Fitting a minibinder to a Pseudomonas DUF1652 protein

A site that mixes greasy, polar and charged side chains poses an awkward problem: a binder has to cover the hydrocarbon while leaving nearby polar groups with either water or a new partner. The target here, a DUF1652 domain-containing protein from Pseudomonas, presents such a surface, with isoleucines lying among serines, asparagines and arginines.

Target sequence: MFLSALELRNIIESSFLPKRCQCSLTPDLLMSVKVFADGQTDQVDLLATGIDAKSLTSSREINNLIAGLRTDMQQRAEMQPLHPDRQAL

Starting minibinder, 89 residues: SEELATLLIILFLMFQAVGRGDRDGFDENLERLRSLAKSSEGDLRAEAEYMLKVAERNAEEFKRSGEPPEEGFNELGDEFDRFIEENFS

The two are predicted to dock like this:
Amino acid sequence: MFLSALELRNIIESSFLPKRCQCSLTPDLLMSVKVFADGQTDQVDLLATGIDAKSLTSSREINNLIAGLRTDMQQRAEMQPLHPDRQAL
Amino acid sequence: SEELATLLIILFLMFQAVGRGDRDGFDENLERLRSLAKSSEGDLRAEAEYMLKVAERNAEEFKRSGEPPEEGFNELGDEFDRFIEENFS
Repeated sequence: MFLSALELRNIIESSFLPKRCQCSLTPDLLMSVKVFADGQTDQVDLLATGIDAKSLTSSREINNLIAGLRTDMQQRAEMQPLHPDRQAL
Repeated sequence: SEELATLLIILFLMFQAVGRGDRDGFDENLERLRSLAKSSEGDLRAEAEYMLKVAERNAEEFKRSGEPPEEGFNELGDEFDRFIEENFS
């Protein structure tokens, strides 16, 4: 593996600062990334699961993953300002 | 080491910033890299100083062009992959 699970988690979590981010990997190298909304809240801006970390074999691959996650997060914020089905009313 | 892990994060965040055209993010992490190189010794210092020179070449072009420089971005990625392969694998 290009980077250890520890280093990969550190990179992913640091990439979303100042937002709090939790990155986890299974023994099968399936990755989940959860990015929380700004402030002191457990509201989630992004939850991505089932990411195949085995494909992250270069700095460019990791950068591309994070860029895609940021795009997903931005699109969700624009379409669903917080949570579309419950939190508005 | 914690310092080596910190260097990894700094370099990756700079790489992301160039790819995104994020001048503020790049400048912030470049200053972190300067500080780390100054406070480091031995092989870690030599690595941090080398990467600082690579980053400073890219910073000048990035600042002048106003766009992520394709050749500079590729050079930074290649050097970052070399750094990872030599220090984390």

The binder approaches with two helices. On helix 1, L8 and I9 lie against target I11 and its neighbours, while binder F12 sits among target I11, S59, I62, N63 and I66. Further along, binder Q16 and R20 reach target R70. On helix 4, binder N74 hydrogen-bonds to target R60 and binder D81 to target S59, while binder I84 and F88 meet the target's N-terminal loop.

All structures and binding outcomes here are computed predictions, with no experiment behind them. Each mutant is made from, and compared with, the best binder so far, called the parent sequence.

The first mutant carries A5->L, Q16->D and G19->S, and is classed as enhancing predicted affinity. A5 has no lasting contact, whereas leucine reaches target E7 and N10. Q16 hydrogen-bonds to target S15 and R70 and touches I66; aspartate trades these for a salt bridge with R70. Serine at 19 adds a hydrogen bond to target N63, and elsewhere binder D78 pairs with target R60. Each substitution is chemically plausible, but none can be credited alone. All three go forward in the new parent sequence.

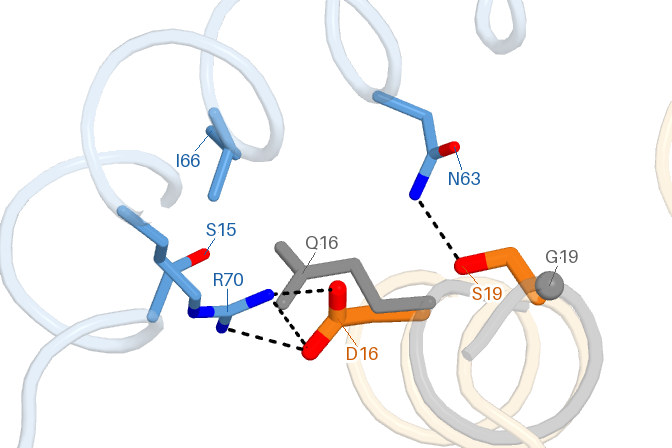
Q16->D and G19->S are shown with old side chains in gray, new ones in orange, and target S15, N63, I66 and R70 in blue. In every panel, a dashed line is a polar contact in that particular model; the description keeps to bonds found in a majority of the models.

For G77->A, predicted binding to the target is steady. This helix 4 glycine only grazes target S59 and R60. Alanine rests against R60 and makes a backbone hydrogen bond to S59, but binder N74 loses its backbone bond to target R60. Gains and losses may cancel, and glycine stays.

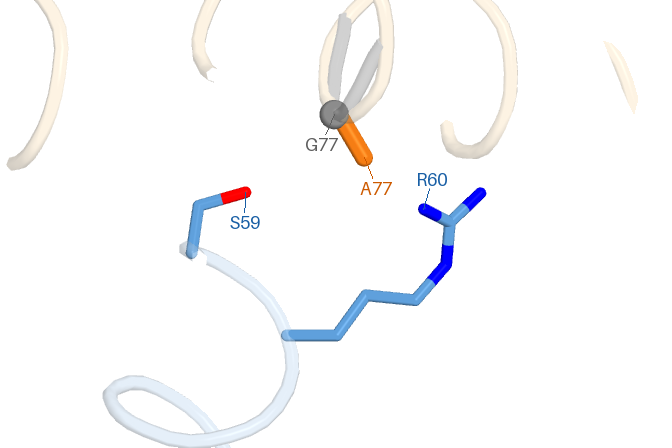
G77->A is shown beside target S59 and R60.

The binder carrying F12->P is predicted to bind far more weakly than the parent sequence. The phenylalanine ring lies against target I11, I62 and I66, whereas the mutant cannot be placed reliably. Proline removes that ring and lacks the backbone NH that a helix uses, so both packing and helix 1 itself probably suffer.

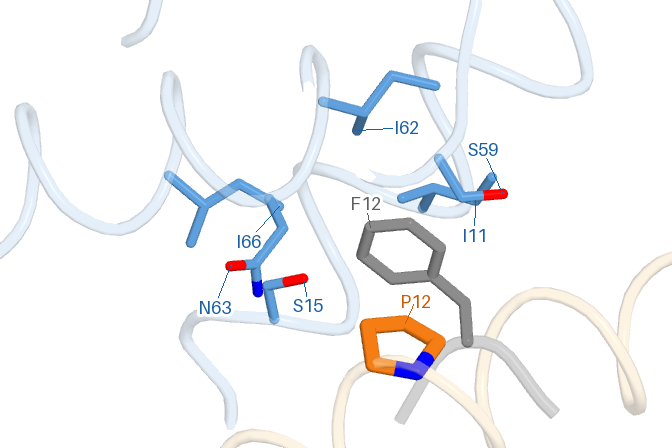
F12->P is laid onto the earlier design's pose, near target I11, I62 and I66.

The mutant F12->M is classed as neutral for predicted affinity. Methionine keeps target I11, S59 and I62 but gives up N63 and I66. A long, flexible hydrophobic chain can apparently do much of the ring's work, though it offers no advantage and is not kept.

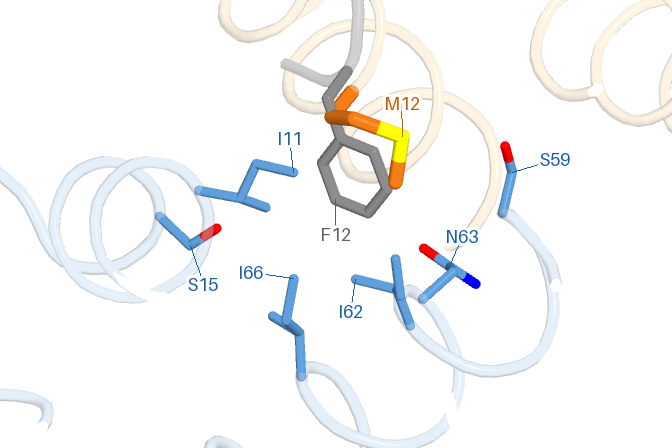
F12->M is shown among target I11, S59, I62, N63 and I66.

For D16->N, F73->I and D81->S together, predicted binding is much lower. In the parent sequence, D16 pairs with target R70, binder F73 skims target R60 and N63, and binder D81 hydrogen-bonds to both the side chain and backbone of target S59. No trustworthy complex emerges for the mutant. Removing two carboxylates beside an arginine-bearing surface is a plausible cause, but the substitutions cannot be separated.

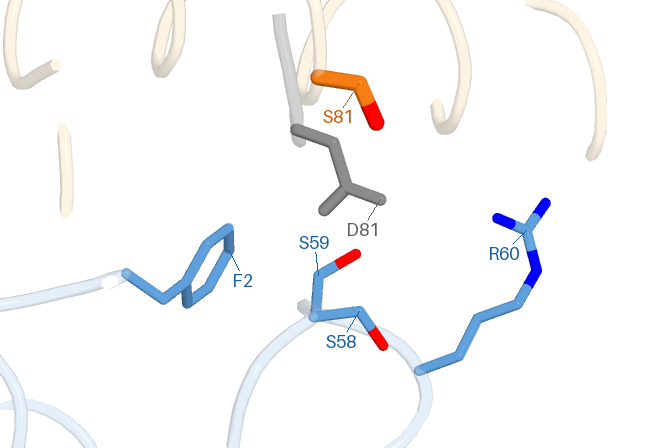
D81->S is shown with target F2, S58, S59 and R60.

With G77->Q, the binder falls far short of the parent sequence in predicted binding. Where glycine hardly meets target R60, glutamine lies against it and forms a hydrogen bond. Yet on helix 1, binder I9, F12 and F15 lose contact with target I11, I66 and R60, respectively. Since alanine is tolerated, the longer side chain may be nudging the binder out of position. A new hydrogen bond has to be weighed against what it disturbs.

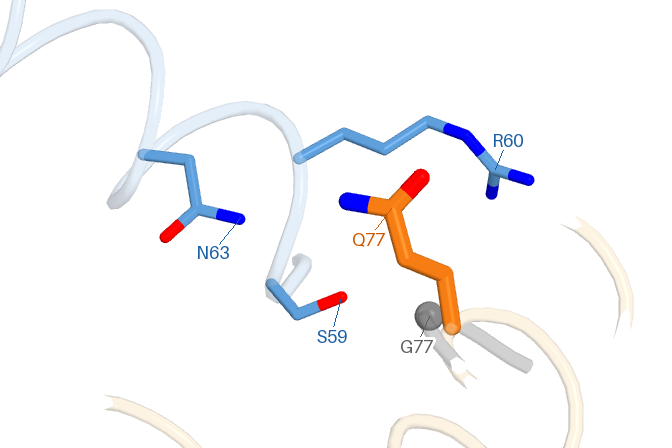
G77->Q is shown near target S59, R60 and N63.

The mutant with F12->N, N74->W and I84->M is classed as strongly reducing predicted affinity. Small, polar asparagine only brushes the target isoleucines that F12 covers. Tryptophan at 74 touches target R60 without the former hydrogen bonds, while methionine at 84 still meets target F2 and L3. The contacts cast suspicion on the first two substitutions without isolating either.

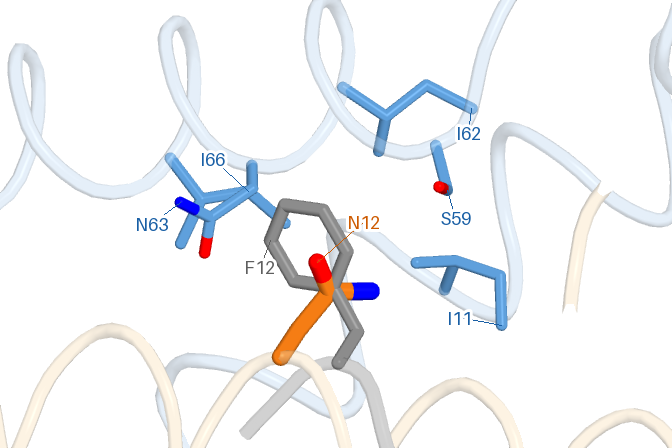
F12->N is shown near target I11, I62 and I66, with the old binder laid onto the new pose.

For D16->Y, N74->Y and D81->N, modelled binding is far lower. The original residues make polar contacts with target R70, R60 and S59, respectively, and the mutant has no dependable docked position. Lost charge and added bulk could both contribute, but there are no new contacts from which to judge.

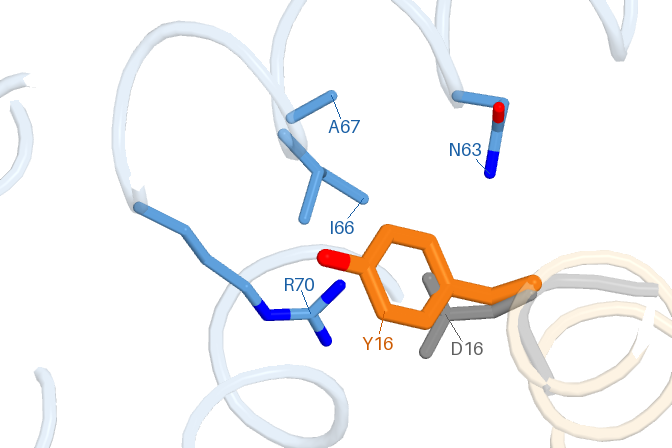
D16->Y is laid onto the earlier design's pose, beside target N63, I66, A67 and R70.

Carrying N74->Q, G77->N and I84->L, the binder greatly underperforms the parent sequence in predicted binding. All three lie on helix 4, where N74 bonds to target R60, binder G77 sits near target S59 and R60, and binder I84 covers target F2 and L3. The mutant's placement is uncertain. Crowding at 77 would agree with the glutamine result, although the other substitutions may matter too.

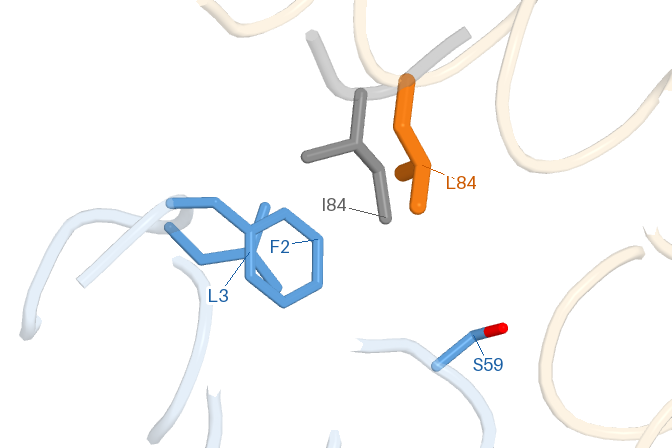
I84->L is shown with target F2, L3 and S59.

The mutant L13->Y is classed as sharply reducing predicted affinity. This helix 1 leucine rests on target S14. Tyrosine keeps that contact and adds a hydrogen bond to the same residue's backbone, but binder I9, a turn away, loses target N10 and I11. Accommodating the large ring seems to cost the neighbouring packing.

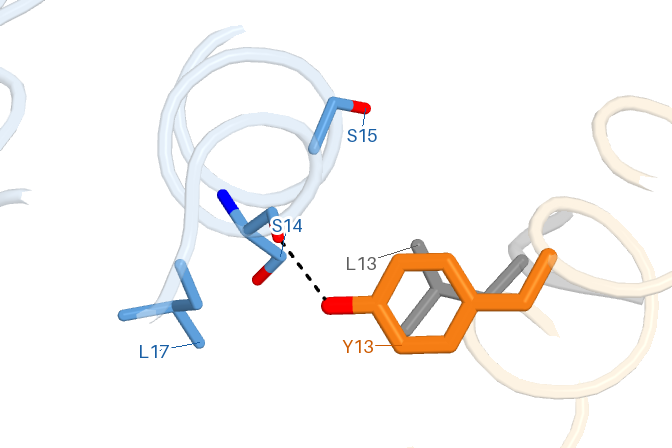
L13->Y is shown beside target S14, S15 and L17.

For F12->I, predicted binding is much lower. Isoleucine retains target I11 and I62 but misses S59, N63 and I66, and binder L8 and I9 also shed contacts. Hydrophobicity alone is evidently insufficient. Isoleucine is short and branches next to the backbone, so it probably cannot extend into the site as phenylalanine and methionine do.

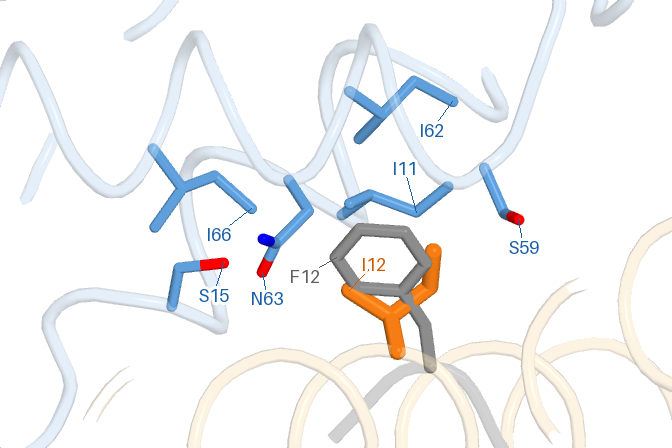
F12->I is shown among target I11, S59, I62, N63 and I66.

The binder with D16->E, F80->H and S89->N trails the parent sequence by a wide margin in predicted binding. Glutamate preserves the salt bridge to target R70 and touches I66. Histidine adds a hydrogen bond to phenylalanine's contact with target S59, and the previously free binder terminus now skims target M1 and F2. These local contacts do not explain the drop. Losses elsewhere might, including the salt bridge from binder D78 to target R60, though F12->M loses that without penalty.

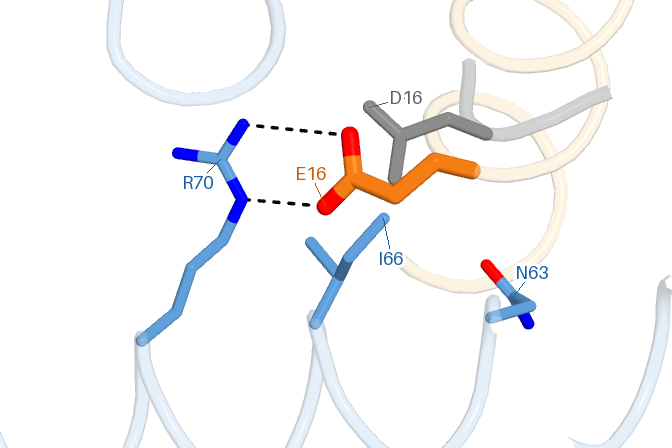
D16->E is shown with target N63, I66 and R70.

The mutant F12->W is classed as enhancing predicted affinity. Tryptophan keeps the packing against target I11, S59, I62, N63 and I66, and adds a hydrogen bond to target S15. Its indole offers a broad hydrophobic face together with an NH donor, which appears to suit a greasy patch bordered by serine. Binder F15 loses target R60 and binder F88 loses target L3, but the balance is favorable, and W12 joins the parent sequence.

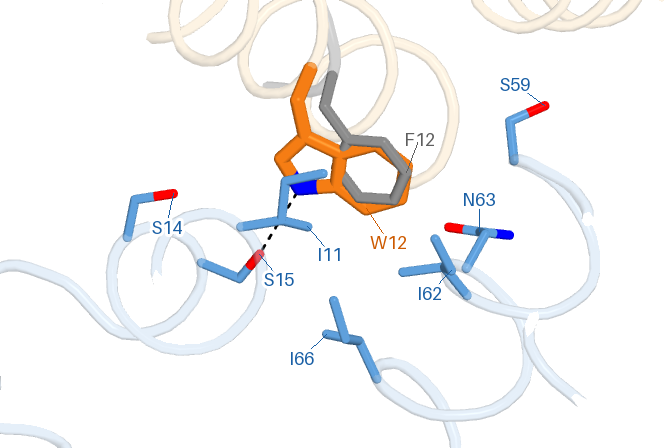
F12->W is shown among target I11, S14, S15, S59, I62, N63 and I66.

For K63->Y, expected binding holds steady. This binder position is on helix 3, and neither lysine nor tyrosine makes lasting contact with the target, which probably explains the indifference. Lysine stays.

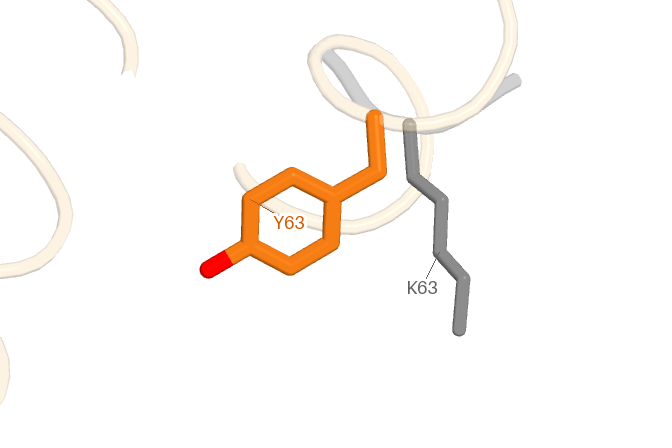
K63->Y is shown with no target residue close enough to be drawn.

Bearing I9->V, W12->F and G77->A, the binder is predicted to bind less well than the parent sequence. The shorter valine keeps target N10 but loses I11, and phenylalanine cannot make the bond to target S15. Alanine at 77 leans on target R60, replacing the backbone bond to target S59 that glycine makes in this parent. Undoing the tryptophan is a likely contributor, given its earlier effect alone.

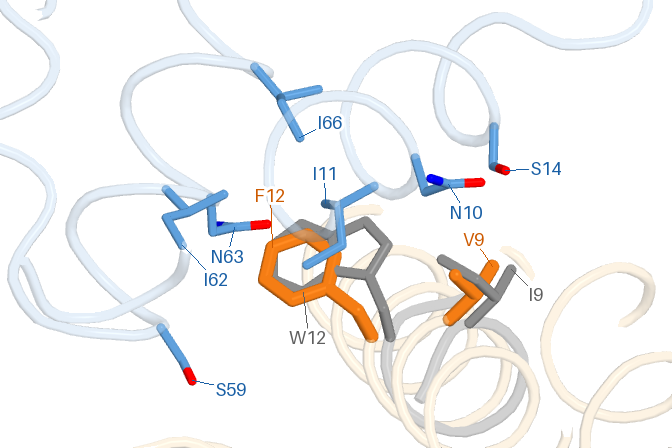
W12->F and I9->V are shown with target N10, I11, S59, I62 and I66.

The mutant with I9->V, W12->F and D24->E is classed as reducing predicted affinity. Position 9 again loses target I11, and position 12 loses target S15 and now S59 as well. Position 24, on helix 2, stays clear of the target with either acid, so the helix 1 pair is the likelier cause.

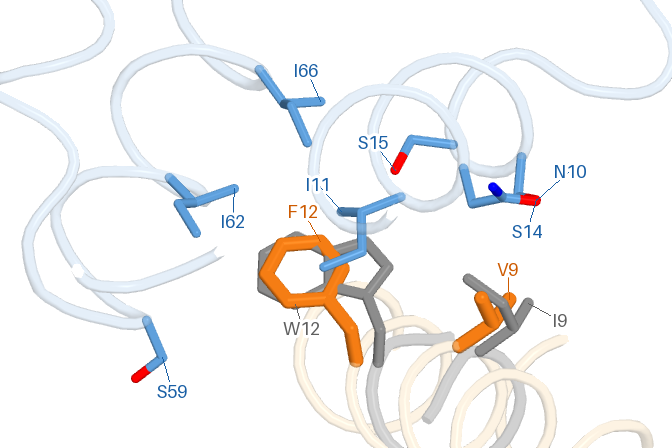
W12->F and I9->V are shown with target N10, I11, S15, S59 and I62.

For I9->V, F15->L and S19->G, predicted binding is about the same. Valine gives up target I11 and only grazes N10. Leucine retains a trace of phenylalanine's contact with target S59 and none with N63, and glycine drops the hydrogen bond to target N63. The thinner contacts do not explain the result, which suggests some latitude at these positions while W12 is present. The parent sequence is unchanged.

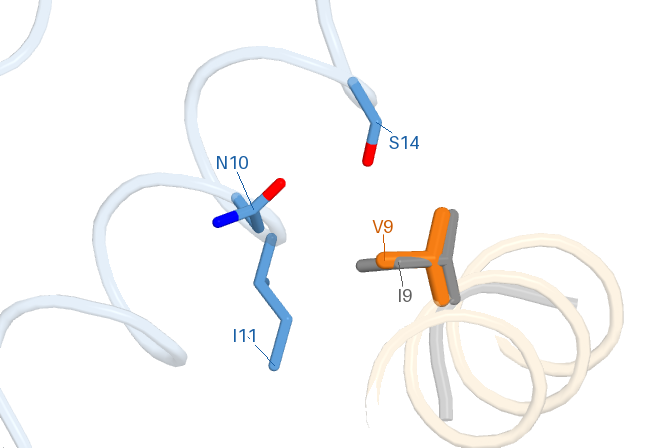
I9->V is shown beside target N10, I11 and S14.

The binder carrying I9->V, W12->F and F80->L roughly matches the parent sequence in predicted binding. Valine loses target I11, phenylalanine loses target S15, N63 and I66, and leucine at 80 maintains contact with target S59. Elsewhere, binder F15 regains target R60. Leucine may offset the other two substitutions, which fare worse in other company, but it is never tested alone. None is adopted.

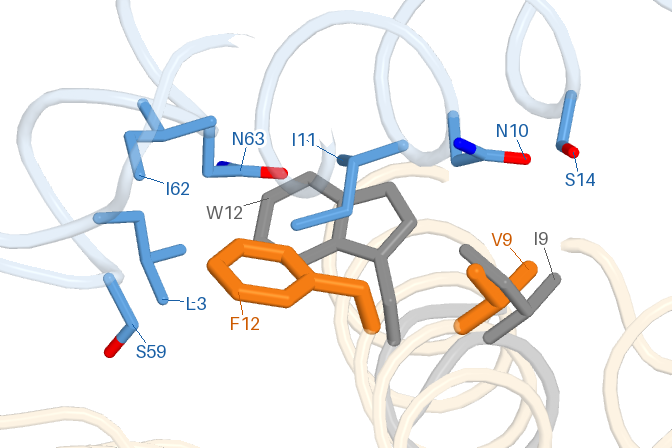
W12->F and I9->V are shown with target L3, N10, I11, S59, I62 and N63.

The best design overall carries A5->L, F12->W, Q16->D and G19->S. It is predicted to bind far better than the starting minibinder, and its interface is modelled with confidence.

Final sequence: SEELLTLLIILWLMFDAVSRGDRDGFDENLERLRSLAKSSEGDLRAEAEYMLKVAERNAEEFKRSGEPPEEGFNELGDEFDRFIEENFS

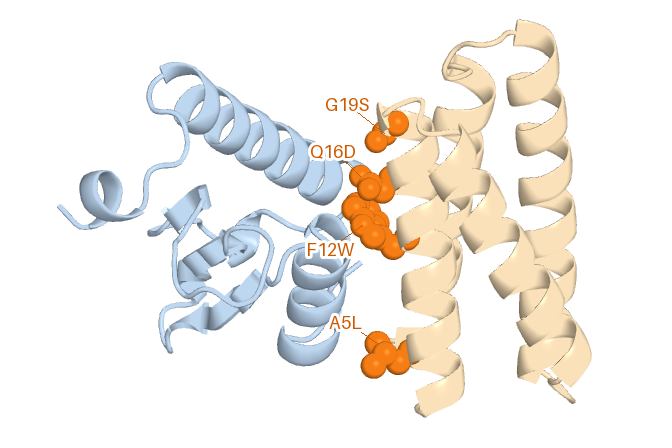
The whole final complex is shown with the target in pale blue, the binder in pale orange, and side chains that differ from the start as orange spheres.

The predictions favor, most clearly, a long or aromatic hydrophobic side chain at binder position 12, facing target I11, I62 and I66. Tryptophan does best and also bonds to target S15, while phenylalanine and methionine are serviceable. Around it, aliphatic residues at binder positions 5, 8, 9 and 13 cover the target helix from E7 to S14.

At the polar border, the favored design sets binder D16 against target R70, binder N74 and D78 against target R60, and binder D81 against target S59. Acids and hydrogen-bonding groups look worth keeping there, although the evidence comes from contacts and combined substitutions. Binder positions 9, 15 and 19 appear more forgiving.

The predictions argue against proline or isoleucine at binder position 12, tyrosine at 13, and replacing several polar partners at once, and they favor keeping position 77 as small as glycine or alanine. An extra hydrogen bond is expected to help this binder only if the packing on the target's isoleucines survives.